Researcher: The target is a glucose-methanol-choline oxidoreductase N-terminal domain-containing protein from Pentapetalae.

Target sequence: MDEIILSAGALGSPQLLMLSGIGPKKHLQAHRIKVVLNQPMVGQGMADNSMNALLIPSPRPVEISLVQVAGIPPFDSYIEAASAPGLSFSWVGETFNQTVYPQAGVIFEKIMGPFSSGDLKLRTTNPNDNPDVTFNYFKDRRDLWRCVQGMKTIIKVAESKSFSEFRFANQSVQALIDIMINTPVNVRPKHANASSSLEQFCIDTVMTLWHYHGGCQVGRVVDRDYKVLGVDALRVVDGSTFYDSPGTNPQGTVLMLGRYVGERILAGRFPNTRN

Starting minibinder: GRVILLGTADQVTKWAEKELAKAEAEGNTRHADTMRLLLIFAAGMANDDDEDLIFSAPSPDKDGVYYETLTN

Backbone model:
Amino acid sequence: MDEIILSAGALGSPQLLMLSGIGPKKHLQAHRIKVVLNQPMVGQGMADNSMNALLIPSPRPVEISLVQVAGIPPFDSYIEAASAPGLSFSWVGETFNQTVYPQAGVIFEKIMGPFSSGDLKLRTTNPNDNPDVTFNYFKDRRDLWRCVQGMKTIIKVAESKSFSEFRFANQSVQALIDIMINTPVNVRPKHANASSSLEQFCIDTVMTLWHYHGGCQVGRVVDRDYKVLGVDALRVVDGSTFYDSPGTNPQGTVLMLGRYVGERILAGRFPNTRN
Amino acid sequence: GRVILLGTADQVTKWAEKELAKAEAEGNTRHADTMRLLLIFAAGMANDDDEDLIFSAPSPDKDGVYYETLTN
């Protein structure tokens, strides 16, 4: 075999390296894996863009095909509206009495970055078992601040007169916040003060955006050509290699590219305009 | 496809109102509803500093992604 390229994704590739004996020595030894190469950075820098939401039962029909209007406010969050029937969240059906509320909208807040990161560890040596992954959502307070600003924006949108036709008159925005606190969107502890603290609300109701990255980062596990450091004929080419990937959310990448192009057009017409 | 808009909340509002009128004249109810939601987002994301914002919305008239840098 001339060369092996791993592309099992941000969770799979660091897991496969560990199962192959490439990873943190003590961790591999604890699982009785022969250590081929001690690489303590395998499984480090695990990151995921976090998401929080407001689920809004609607008296108006909500399009089954997603009508996704999105905006990026100045604080580097991504705000998006979608229809709940187009989202495959198991907790949506458990949260709403579908005889009364057959349809709902969702407004998401999705932080860019993130600055926070965690680690991936083997749970078993069976490659079909999921590893234990920690993303340490909101460990860096800059991420928490972004979530809070995003939620303030969502609340402002939901409370606006123009949005009132998309909400039932007997459901205040505070009632919707309380519904989210009591919804099993994750297994994290829930706190009573989340109803009055957006910081606690963000922490208690955080969801994955499934934009996992890290674990085999460039400059730590692989080189700039994606070759595994210290191992011949082995590369990792996927999201696990992201070392520094500002705006790695694919939607955020598209919007950042759009901002760049838009600023170039503005510079051609109004040279003193700056982002 | 999609449109990416760069402008202040007021600029995006004017753009979306024009698109809404076009969608209504064409009987394109889905695009009209999209523009109404964009208007709501522009109003909700307006800021005191009148800073430029970035918005994204579906665009039925164009394939792919296109960009509008809005001017008054």
């Amino acid at each position: 075999m001339d060369e092996i390229i791993l592309s099992a994704g941000a969770l799979g590739s660091p897991q496969l390296l560990m199962l192959s004996g490439i990873g943190p020595k003590k961790h591999l030894q604890a699982h009785r894996i022969k250590v081929v190469l001690n690489q303590p950075m395998v499984g480090q820098g695990m990151a995921d863009n976090s998401m929080n939401a407001l689920l809004i039962p609607s008296p108006r029909p909500v399009e089954i095909s997603l009508v996704q209007v999105a905006g990026i406010p100045p604080f580097d969050s991504y705000i998006e509206a979608a229809s709940a029937p187009g989202l495959s969240f198991s907790w949506v059906g458990e949260t709403f009495n579908q005889t009364v509320y057959p349809q709902a909208g969702v407004i998401f807040e999705k932080i860019m970055g993130p600055f926070s990161s965690g680690d991936l560890k083997l749970r078993t040596t069976n490659p079909n078992d999921n590893p234990d992954v920690t993303f340490n959502y909101f460990k860096d307070r800059r991420d928490l601040w972004r979530c809070v600003q995003g939620m303030k924006t969502i609340i402002k949108v939901a409370e606006s007169k123009s949005f009132s036709e998309f909400r039932f008159a007997n459901q205040s925005v505070q009632a919707l916040i309380d519904i989210m606190i009591n919804t099993p969107v994750n297994v994290r502890p829930k706190h009573a003060n989340a109803s009055s603290s957006l910081e606690q609300f963000c922490i208690d109701t955080v969801m994955t955006l499934w934009h996992y990255h890290g674990g085999c980062q460039v400059g730590r596990v692989v080189d700039r050509d994606y070759k595994v450091l210290g191992v011949d004929a082995l590369r990792v080419v996927d999201g696990s290699t992201f070392y520094d990937s500002p705006g790695t959310n694919p939607q955020g990448t598209v919007l950042m590219l759009g901002r760049y192009v838009g600023e170039r057009i503005l510079a051609g017409r109004f040279p003193n305009t700056r982002n | 496809g999609r449109v990416i808009l760069l402008g202040t909340a007021d600029q995006v509002t004017k753009w979306a109102e024009k698109e809404l009128a076009k969608a209504e004249a064409e009987g394109n109810t889905r695009h009209a509803d999209t523009m109404r939601l964009l208007l709501i987002f522009a109003a909700g994301m307006a800021n005191d500093d009148d800073e430029d914002l970035i918005f994204s919305a579906p665009s039925p008239d164009k394939d792919g992604v296109y960009y509008e840098t809005l001017t008054n």

All structures and outcomes here are computed predictions, not laboratory measurements.

What does L37I+G44A do in the binder's second helix?

Modeller: Predicted affinity is much higher, so this candidate becomes the reference, the design that replacements are made on and compared with. Ile37 keeps leucine's contact with target Val69 and adds Phe163 and Phe166. Ala44 rests against target Lys156, which glycine only grazes. Better hydrophobic packing and a steadier helix may both contribute.

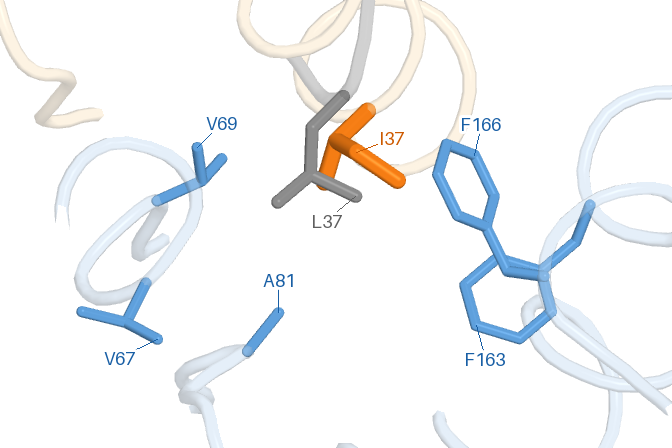
L37I near target Val69, Phe163 and Phe166, with the old side chain gray, the new one orange and target residues blue. Each close-up shows one of several predicted models, with close polar atoms joined by dashes; some don't hold up in repeat predictions, and the text doesn't count them.

Researcher: What about R2W+L53V, in the first and second strands?

Modeller: The pair is expected to hurt. Trp2 lies against target Gln68 and Gln251 but loses arginine's hydrogen bonds to Gln68. Val53 retains leucine's contacts with target Pro73 and Pro74, so the lost bonds are a plausible cause, though not an isolated one.

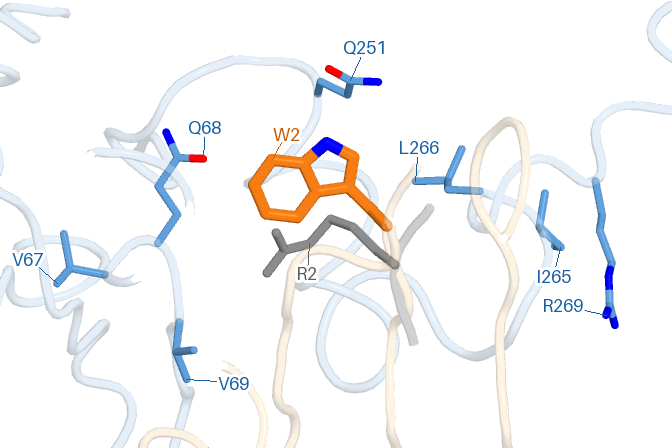
R2W beside target Gln68 and Gln251.

Researcher: And E51W+L53E?

Modeller: Predicted affinity is far lower, and the binder cannot be placed reliably. In the reference, loop residue Glu51 only brushes target Pro74, while Leu53 covers Pro73 and Pro74. A charge may suit those nonpolar rings poorly, although the bulky tryptophan could also matter.

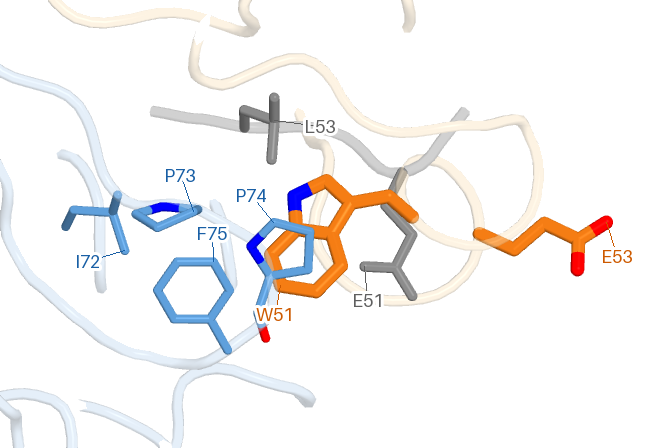
E51W+L53E laid onto the reference pose, near target Pro73 and Pro74.

Researcher: How does T34W+M45D fare in the second helix?

Modeller: It is expected to hurt badly, leaving no dependable pose. The reference's Met45 sits among target Gly71, Pro73, Ile79 and Thr153, where a short, charged aspartate would probably be costly to bury. Thr34 only skims target Ser65, Leu66 and Val69, but tryptophan might crowd them.

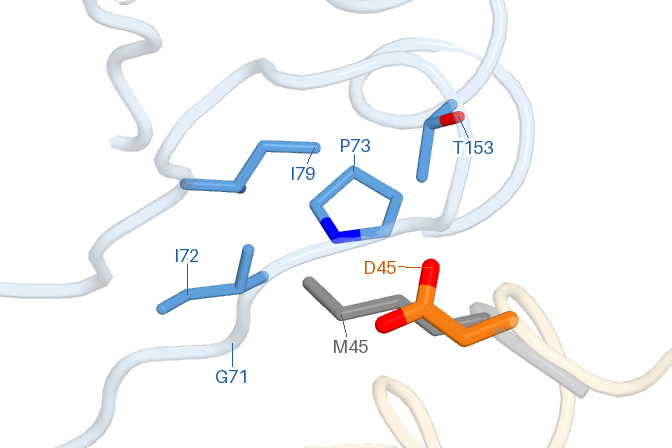
M45D among target Gly71, Pro73, Ile79 and Thr153.

Researcher: What happens with F55W+S56T in the second strand?

Modeller: Predicted affinity is lower. Phe55 lies against target Gly71, whereas tryptophan makes only glancing contact there. Thr56 keeps serine's backbone pairing with target Ala70 and adds a hydrogen bond to it. The larger ring may fit less well against the target strand.

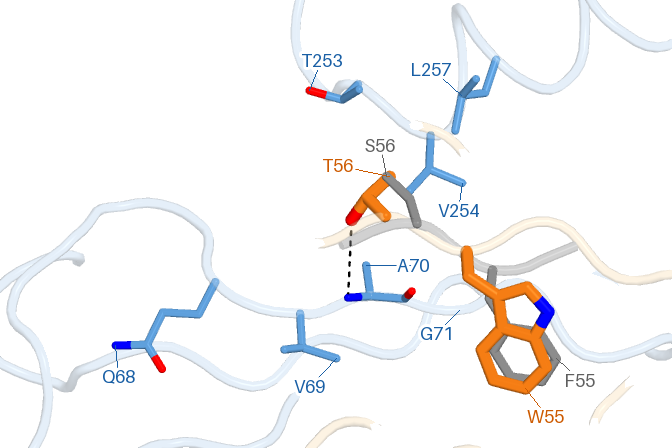
F55W+S56T beside target Ala70 and Gly71.

Researcher: And A42L alone, in the second helix?

Modeller: This replacement is expected to hurt. Neither alanine nor leucine holds a steady target contact, and binder Arg2 actually gains contacts with target Val67. The contacts don't explain the loss.

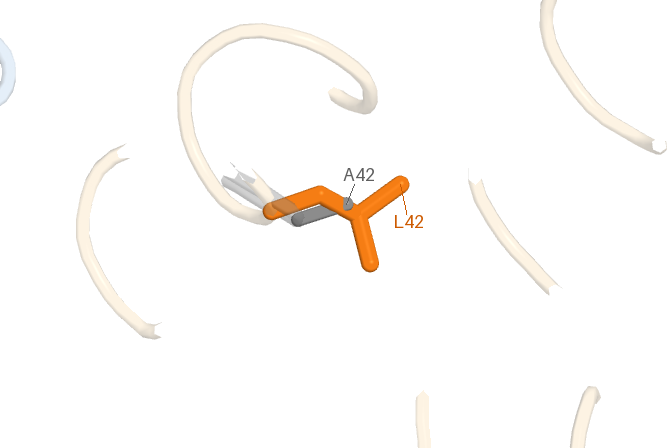
A42L, with no target residue close enough to be drawn.

Researcher: What does E51S do in the loop?

Modeller: Predicted affinity is about the same, so the reference stays. Serine gives up glutamate's faint contact with target Pro74, which seems dispensable. That casts suspicion on L53E in the earlier pair, without clearing tryptophan at position 51.

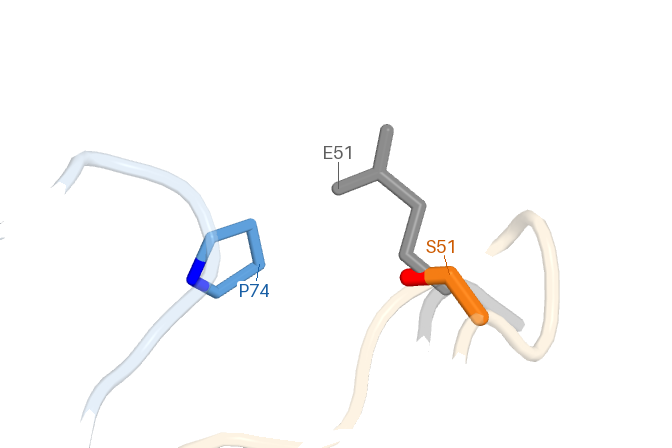
E51S near target Pro74.

Researcher: How about L53Y+I54N in the second strand?

Modeller: This candidate has far lower predicted affinity, and its placement is uncertain. The reference's Ile54 meets target Ile72 through both a backbone hydrogen bond and packing. Polar asparagine may weaken that arrangement, or tyrosine may fit target Pro73 and Pro74 less well than Leu53.

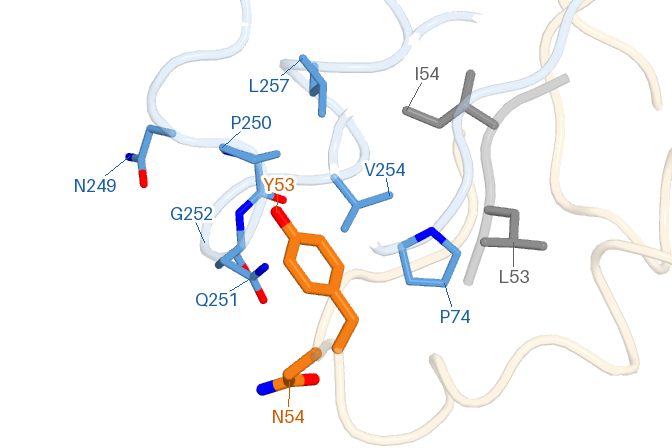
L53Y+I54N laid onto the reference pose, with target Pro74, Val254 and Leu257.

Researcher: And R36K in the second helix?

Modeller: It is expected to help, and the candidate becomes the reference. Arg36 hardly reaches target Glu165, whereas Lys36 forms a salt bridge with it and leans on Phe166. The charge is unchanged, so lysine's geometry probably fits better, despite bringing it near the target's positive Arg60.

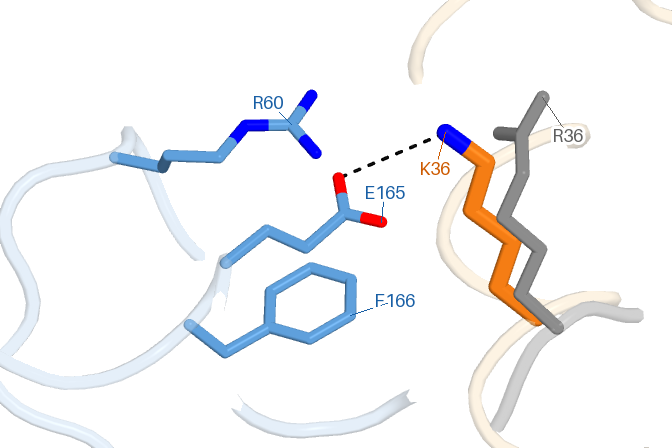
R36K with target Arg60, Glu165 and Phe166.

Researcher: What about A57L in the second strand?

Modeller: Predicted affinity drops. Alanine lightly touches target Gln68 and Val69, leucine brushes only Gln68, and binder Phe41 loses its contact with target Ala70. The added bulk may disturb neighbouring packing while supplying none itself.

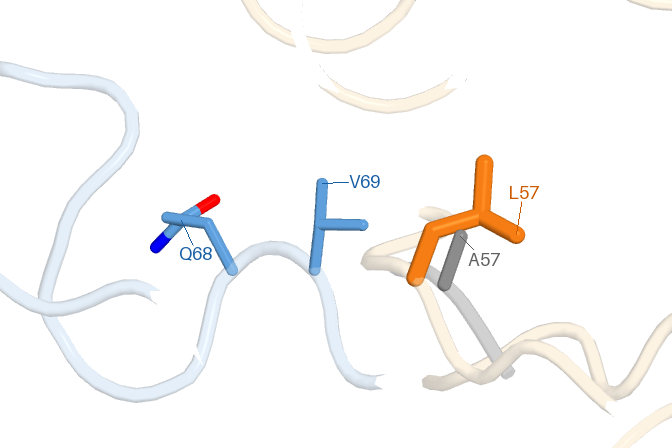
A57L beside target Gln68 and Val69.

Researcher: How does D33P+L53V compare?

Modeller: Its predicted affinity is lower. Pro33 still meets target Phe166 but loses aspartate's salt bridge to Arg60, and proline may strain the second helix. Val53 also loosens leucine's contact with target Pro74, so either replacement could be responsible.

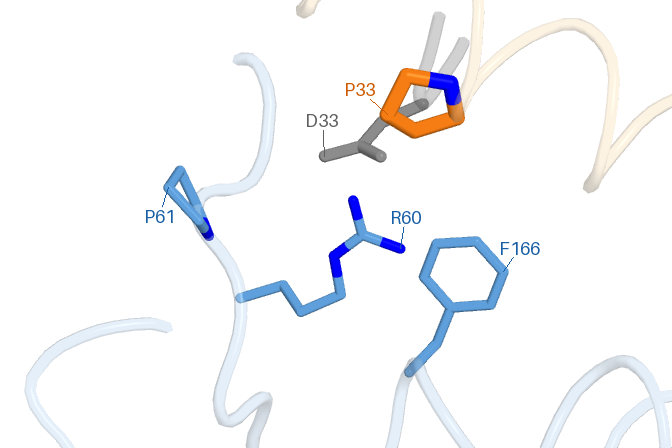
D33P near target Arg60 and Phe166.

Researcher: And K36H+Y67R, in the second helix and third strand?

Modeller: Together they are expected to hurt greatly, and the pose shifts. His36 loses lysine's salt bridge to target Glu165 and its packing against Phe166, plausibly because histidine is shorter and mostly uncharged. Arg67 loses tyrosine's light touch on target Leu257. Their separate effects are unknown.

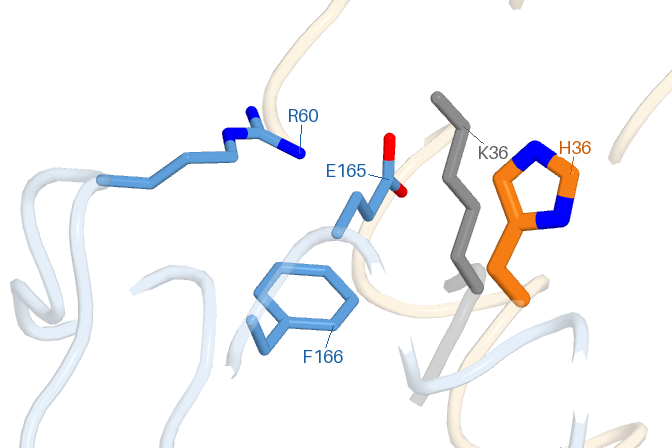
K36H with target Arg60, Glu165 and Phe166.

Researcher: What does L38H do in the second helix?

Modeller: It lowers predicted affinity. Leu38 rests on target Val69, while histidine finds no lasting contact, and binder Phe41 loses target Ala70. This spot appears to favor an aliphatic side chain over a polar ring.

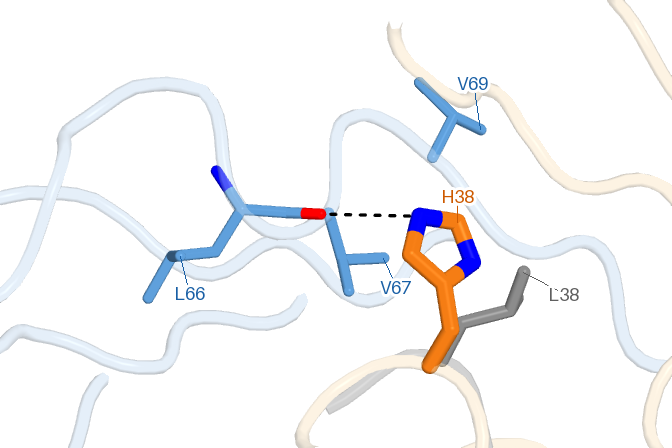
L38H near target Leu66, Val67 and Val69.

Researcher: How about I40A+I54Y, in the second helix and second strand?

Modeller: Predicted affinity is higher, making this the reference. Tyr54 keeps the backbone bond to target Ile72. It trades isoleucine's contact with target Gly258 for packing against Ile72, Met256, Arg259, Tyr260 and Glu263, plus a hydrogen bond to Glu263. Ala40 keeps target Phe163 but gives up Val157 and Ser162, while binder Ala44 picks up Val157. Tyrosine's broad ring and hydroxyl may drive the gain, but neither replacement appears alone.

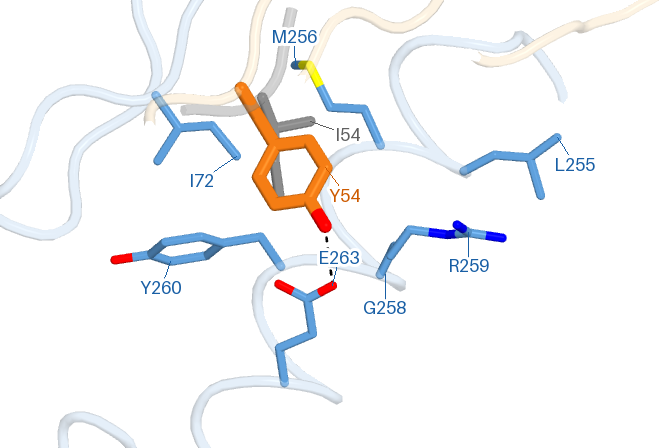
I54Y among target Ile72, Met256, Arg259, Tyr260 and Glu263.

Researcher: And A40F+M45N in the second helix?

Modeller: Predicted affinity falls sharply, with no trustworthy pose. Phenylalanine may be too large where Ala40 meets target Phe163. Asparagine, like aspartate earlier, puts a short polar group where Met45 nestles against target Pro73 and Ile79. Both candidates suggest that methionine matters, though each carries another replacement.

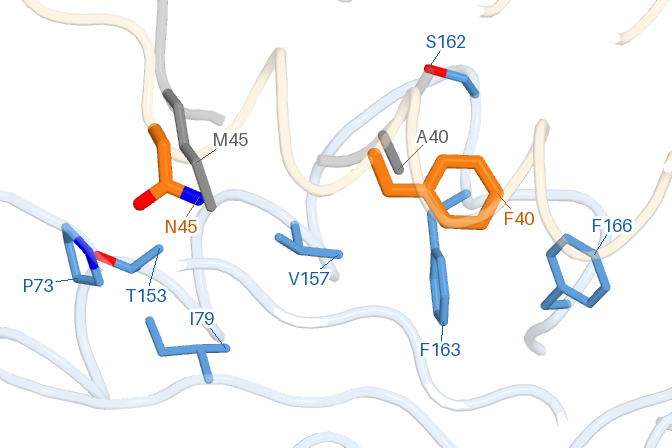
A40F+M45N with target Pro73, Ile79, Val157 and Phe163.

Researcher: What happens with R30Q+L39F in the same helix?

Modeller: Predicted affinity is essentially unchanged, and the reference stays. Gln30 loses arginine's salt bridge to target Glu63, Phe39 skims target Ser162 just as leucine does, and binder Ala40 loses target Phe163. Those contacts seem expendable, unless the replacements offset each other.

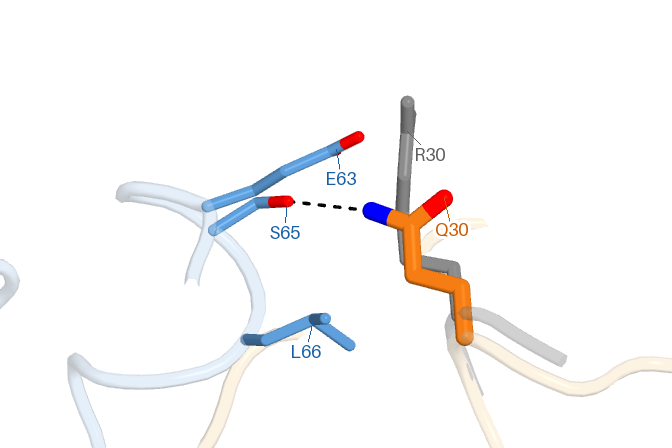
R30Q near target Glu63, Ser65 and Leu66.

Researcher: And S56Y in the second strand?

Modeller: It is expected neither to help nor to hurt, and is not carried forward. Tyrosine loses serine's contact with target Met256 but keeps the backbone bond to Ala70. That bond uses no side-chain atoms, which may explain the tolerance.

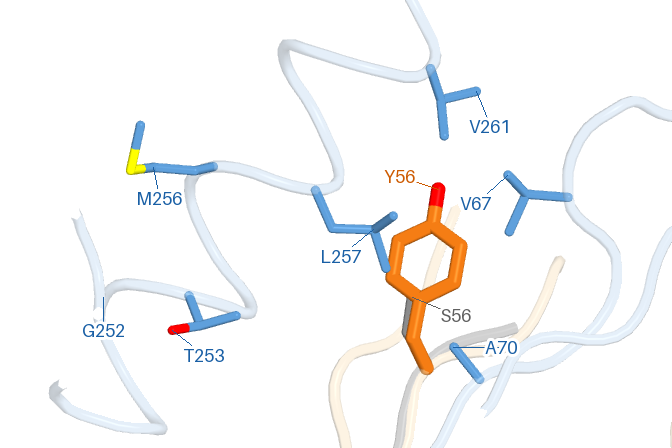
S56Y near target Ala70 and Met256.

Researcher: Which candidate is best overall?

Modeller: The one carrying R36K+L37I+I40A+G44A+I54Y. Its predicted affinity is far higher than the starting design's, and its interface is modelled with confidence.

Its sequence: GRVILLGTADQVTKWAEKELAKAEAEGNTRHADTMKILLAFAAAMANDDDEDLYFSAPSPDKDGVYYETLTN

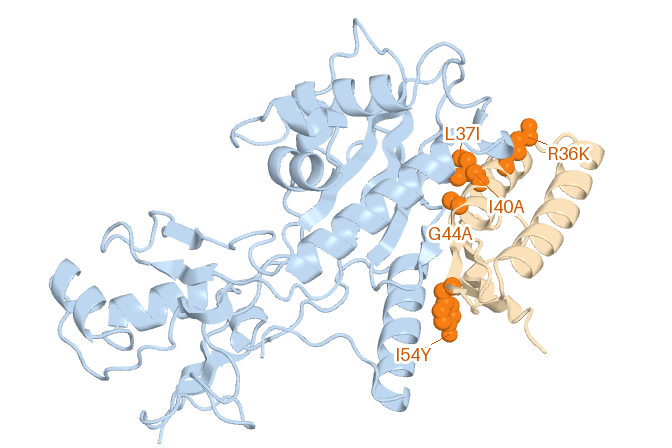
The whole final complex, with the target pale blue, the binder pale orange and side chains that differ from the start as orange spheres.

Researcher: What does this target want from a binder?

Modeller: The predictions favor a hydrophobic helix face beside a strand that pairs with the target's backbone. On the helix, aliphatic Ile37 and Leu38 cover target Val69, aromatic Phe41 spreads across target Val69, Ile79 and Ala81, and long, nonpolar Met45 reaches target Pro73 and Ile79. Small alanines are accommodated at binder positions 40 and 44. Nearby, the favored charges are acidic Asp33 facing target Arg60 and basic Lys36 facing target Glu165.

Along the strand, binder positions 54 and 56 bond to the backbone of target Ile72 and Ala70, with tyrosine at 54 also reaching the target helix around Tyr260. Binder Arg2 adds a hydrogen bond to target Gln68.

The predictions disfavor histidine at binder position 38 and leucine at 42 or 57. Less certainly, since these come from paired replacements, they argue against short polar residues at 45 or 54, proline at 33, histidine at 36, tryptophan at 2 or 55, and replacing Leu53.